Side-chain swaps in a nanobody against a YqcG toxin domain protein

The target is a bacterial Toxin YqcG C-terminal domain-containing protein, possibly a single domain of it.

Target sequence: MLDHPESISGTNARGQLASRSSWRDQTVQGAWDQAVDAPQGGKFCPSCGTTVNVAPKSGIARDWDMSHNPSWTNRTFEPDIVRSAVIDDYNEGVMLECPQCNRSAGNNDSRFGGQ

Starting nanobody, numbered sequentially rather than by an antibody scheme: QVQLVESGGGLVQAGGSLRLSCAASGRISGINSAGWYRQAPGKQRELVAAIFAGGGTRYGDFVKGRFTISRGNAKNTVYLQMNSLSVEDTAVYYCAALTFPPAPKPGPPEPVYKYWGQGTQVTVSS

Nothing here is measured in a laboratory: every structure and every effect on binding is a computed prediction.

The first candidate carries F52→E in CDR2, and modeling suggests that the swap greatly loosens binding relative to the starting design. In that design, the F52 ring rests against target F44, P46, C48 and G49. With glutamate, the nanobody cannot be placed reliably on the target, so there are no new contacts to examine. The likely cause is that a charged carboxylate is a poor substitute for an aromatic ring on this largely nonpolar patch. The starting design remains the template, the best design so far and the one on which the next swap is made.

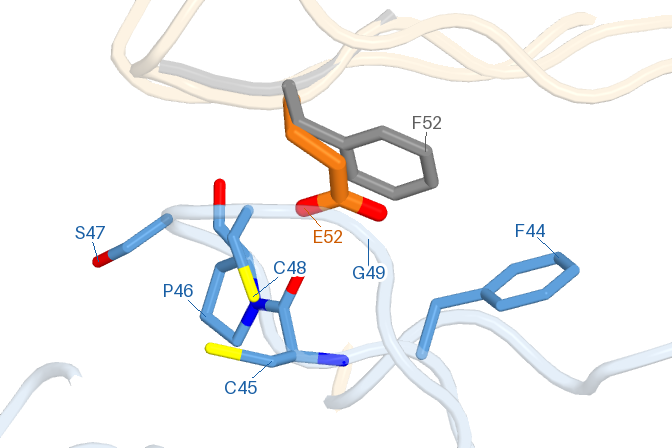
F52→E laid onto the starting design's pose, with the old side chain in gray, the new one in orange and target residues F44 through G49 in blue. Throughout, dashed lines are the polar contacts of just the one model drawn; the discussion ignores those that don't recur across predictions.

The predicted effect of G54→N, also in CDR2, is to improve binding over the template. Glycine offers only a main-chain hydrogen bond to the backbone of target S47. Asparagine keeps that bond and lays its side chain against target S47 and C48, which probably helps by covering more of this loop. Elsewhere, binder P108 picks up target D89, while binder V112 loses target N69. This candidate becomes the template.

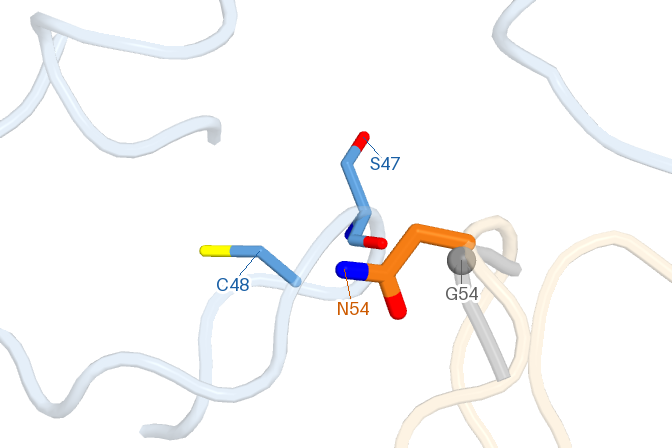
G54→N beside target S47 and C48.

The S33→L candidate, altered in CDR1, shows poorer predicted binding. Serine touches target P46. Leucine keeps that contact and also reaches target V36, and neighboring binder N32 comes against target F112. The added contacts do not account for the decline, although the space next to target P46 may simply suit a small residue better. The swap is dropped.

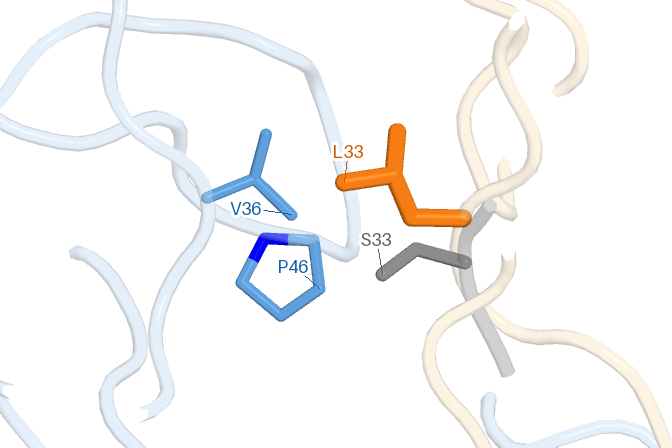
S33→L beside target V36 and P46.

The next candidate combines T99→I and Y113→H in CDR3, and the modeled complex suggests that the pair tightens binding. Binder position 99 makes no persistent contact with the target in either form, and histidine at 113 gives up the tyrosine's glancing touch on target Q34. Framework residue L47 gains target V36, and binder P108 loses target D89. These contacts do not explain the gain. An effect on the shape of CDR3 is possible, but neither swap can be credited alone. Both enter the template.

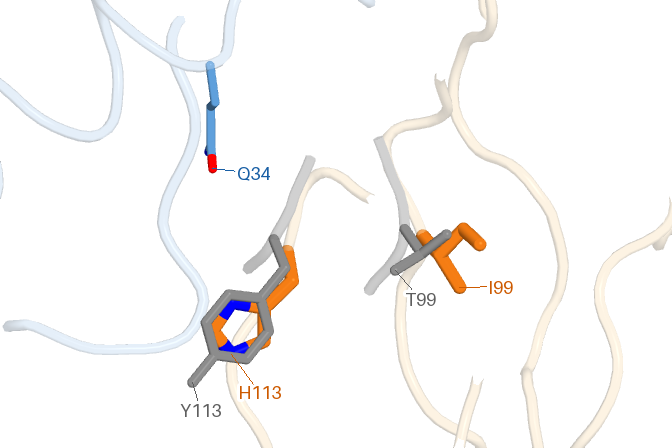
T99→I and Y113→H, shown with target Q34.

What F52→Y does to predicted binding is reduce it sharply. Tyrosine meets the same target residues as phenylalanine, namely F44, P46, C48 and G49, so the contacts alone give no reason. The only chemical difference is a hydroxyl at the tip of the ring, which suggests a close-fitting site that tolerates neither the extra length nor a buried polar group. The template keeps F52.

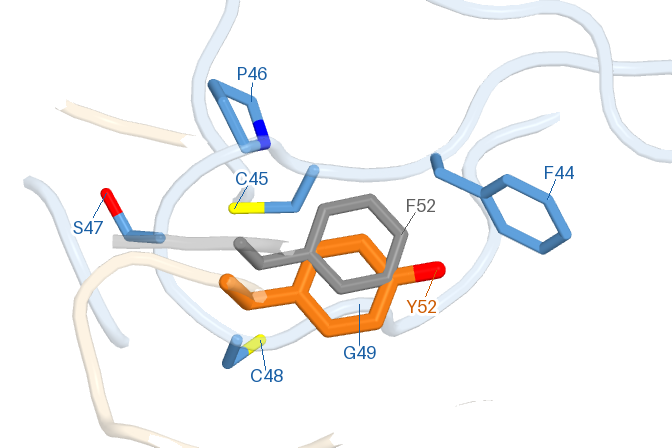
F52→Y against the target segment from F44 to G49.

The F100→L candidate, changed in CDR3, shows better binding in the model. In the template, phenylalanine lies against target N69 and F112, whereas leucine lies against target F112 and G113. The framework also engages differently: binder Y37 now touches target D37 and hydrogen bonds to its backbone, and binder L47 trades target V36 for F44. A smaller side chain that is still hydrophobic may let the whole nanobody settle more favorably. L100 is carried forward.

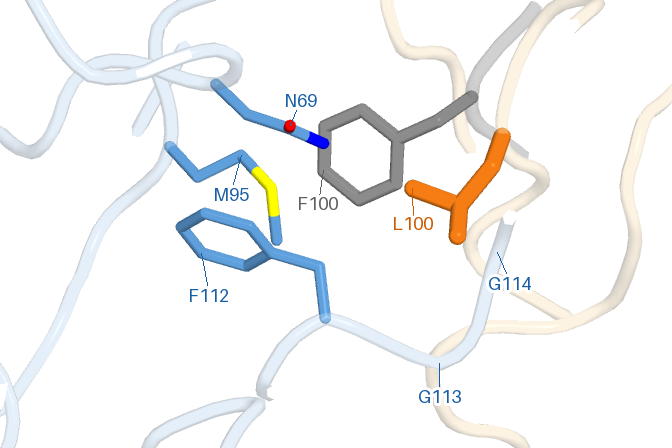
F100→L among target N69, M95, F112, G113 and G114.

For A50→N in CDR2, the modeled complex points to looser binding than the template's. The alanine methyl sits against target F44, while asparagine loses that contact and only grazes target V36. Binder Y37 loses its contact and hydrogen bond with target D37, and binder L47 leaves target P39. A larger, polar amide seems to fit badly beside the target's aromatic ring and may displace the adjacent framework. Alanine stays.

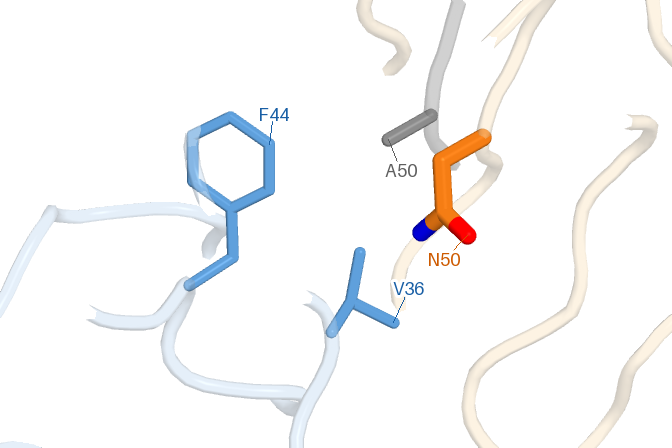
A50→N near target V36 and F44.

Together, A53→L in CDR2 and P102→E in CDR3 have the predicted effect of reducing binding. Binder A53 forms backbone hydrogen bonds with the main chain of target P46 and S47 and touches target S47 and F112. Leucine extends to target R111 but loses the bond to S47. Binder position 102 has no lasting target contact as either proline or glutamate, yet further along CDR3, P104 loses target P70 and P109 loses target E92. Crowding at 53 or a more flexible loop without the proline could each be responsible, and this candidate cannot separate them. Neither swap is kept.

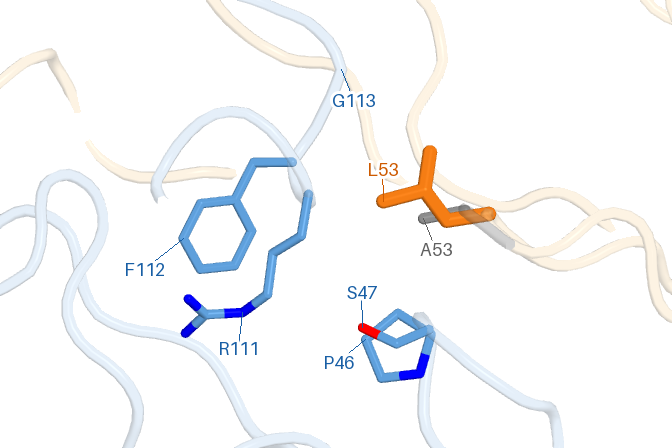
A53→L with target P46, S47, R111, F112 and G113.

The R58→Y candidate in CDR2 shows essentially unchanged predicted binding. Arginine lies along target F44 and hydrogen bonds to the backbone of target G49. Tyrosine keeps F44, adds target P39 and gives up the hydrogen bond. Binder V112 gains target G93, while binder Y37 and L47 lose their hold on target D37 and P39, respectively. The gains and losses may offset each other, or may each matter little. The template is retained.

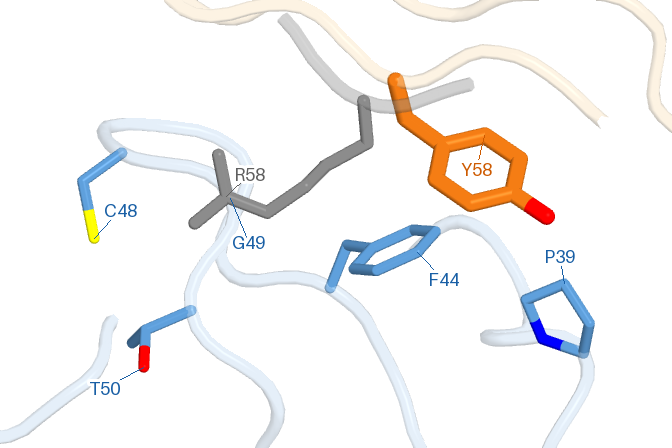
R58→Y with target P39, F44, C48, G49 and T50.

Modeling suggests that R58→S, at the same position, does not appreciably change binding. Serine still touches target F44 but makes no bond to target G49, and the rest of the interface is undisturbed. Since arginine, tyrosine and serine perform about equally, that hydrogen bond appears dispensable. R58 stays in the template.

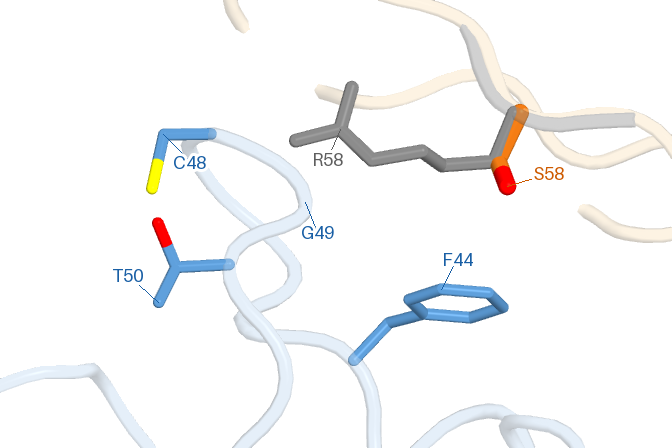
R58→S with target F44, C48, G49 and T50.

What N32→L in CDR1 does to computed binding is essentially nothing. Asparagine hydrogen bonds to the backbone of target F112, and leucine replaces this with nonpolar contacts to target P46 and F112. The two kinds of interaction seem to be of similar worth here, and the swap is not adopted.

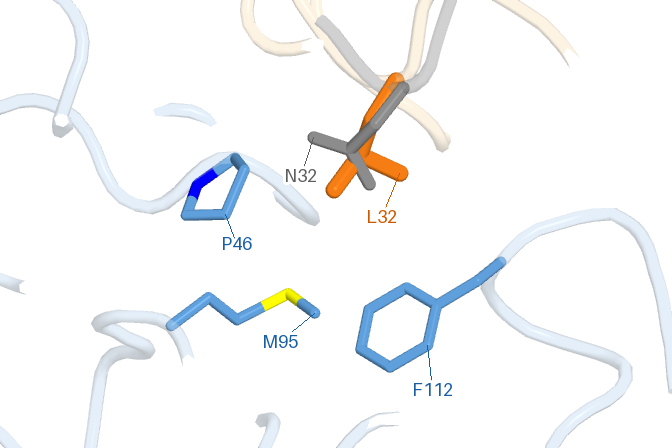
N32→L near target P46, M95 and F112.

The P109→V candidate in CDR3 shows about the same predicted binding as the template. Proline contacts target R75, D89, E92 and G93. Valine keeps R75 and E92, loses the others and adds target P70. Both side chains are compact and nonpolar, which may be all that this surface requires. Proline is retained.

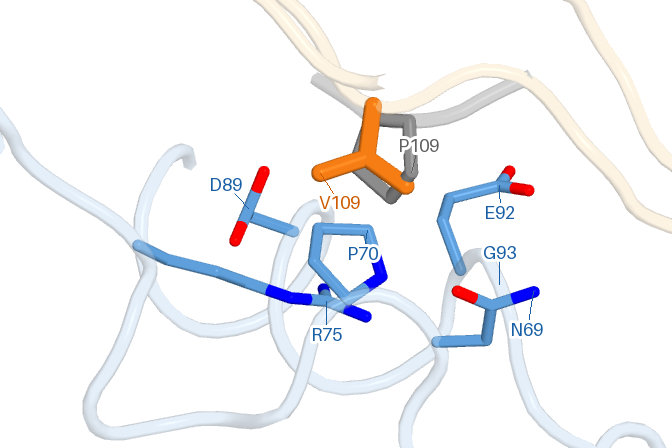
P109→V among target N69, P70, R75, D89, E92 and G93.

With F52→T, modeling suggests that binding loosens greatly. The ring's contacts with target F44, P46, C48 and G49 give way to a complex too uncertain to interpret. Threonine is presumably too short and too polar to cover the patch. Taken with glutamate and tyrosine, the result implies that both the shape and the nonpolar character of phenylalanine matter. The template is unchanged.

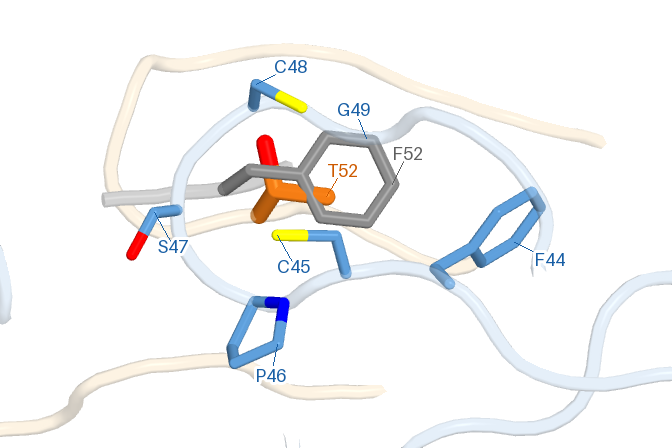
F52→T with target residues F44 through G49.

The expected effect of V112→F in CDR3 is to improve binding. Valine touches target M95, and its backbone hydrogen bonds to target Q34. Phenylalanine loses that bond but spreads across target N69, G93, V94 and M95. Nearby, binder P108 gains target D89 and binder P109 gains target P70, while binder A53 ceases to rest on target S47. The ring probably fills a partly hydrophobic surface that valine cannot span, and may steady the adjoining loop. This candidate becomes the template.

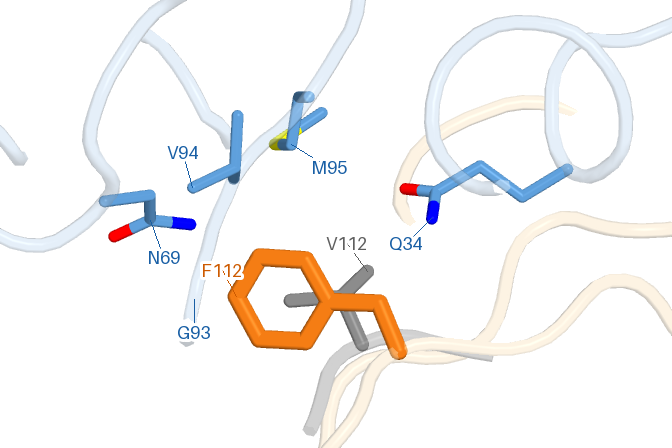
V112→F with target Q34, N69, G93, V94 and M95.

The G35→I candidate in CDR1 shows poorer modeled binding. Glycine only brushes target V36, and isoleucine makes full contact with it. Binder A53 gains contact with target S47 and a backbone hydrogen bond with target Q115, and binder R71 reaches target G114. However, binder A50 loses target F44, and binder Y37 loses its contact and hydrogen bond with target D37. The branched side chain may act as a wedge that shifts the nanobody on the target. The swap is dropped.

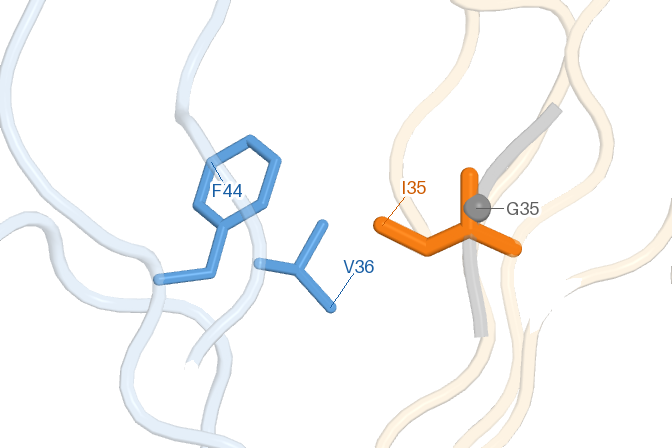
G35→I near target V36 and F44.

The best design overall carries G54→N, T99→I, F100→L, V112→F and Y113→H. Its predicted binding is far better than that of the starting design, and its interface is modeled with confidence.

Final sequence: QVQLVESGGGLVQAGGSLRLSCAASGRISGINSAGWYRQAPGKQRELVAAIFANGGTRYGDFVKGRFTISRGNAKNTVYLQMNSLSVEDTAVYYCAALILPPAPKPGPPEPFHKYWGQGTQVTVSS

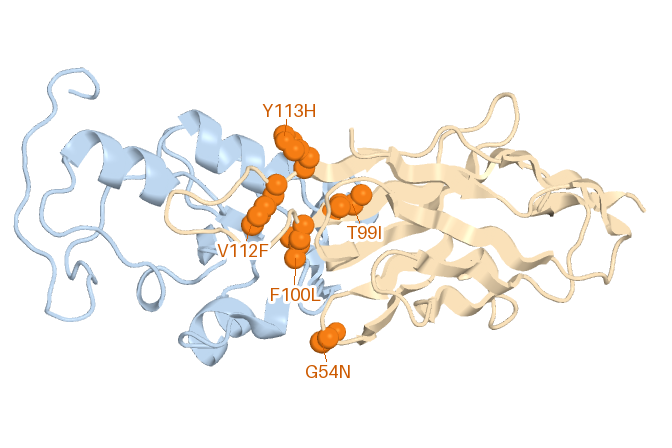
The final complex, with the target in pale blue, the binder in pale orange and the side chains that differ from the start as orange spheres.

The predictions favor a binder anchored on the target segment from F44 to G49. Binder position 52 is the most sensitive of those varied and calls for phenylalanine, since a charged residue, a small polar one and even tyrosine all fare far worse. Beside it, binder A53 and N54 pair with the target backbone at P46 and S47, and asparagine is preferred to glycine at 54. In CDR3, the predictions favor leucine over phenylalanine at binder position 100, against target F112, and phenylalanine over valine at binder position 112, against target N69 and G93 through M95. Binder I99 and H113 are favored as a pair, without a direct contact to explain why.

The predictions also favor keeping binder S33, G35 and A50 small where they face target P46, V36 and F44, because the larger residue tried at each lowers predicted binding even when it adds contacts. The combination of leucine at binder position 53 and glutamate at 102 is likewise best avoided. Binder positions 32, 58 and 109 touch the target but accept the alternatives tried, so they offer the most room for variation.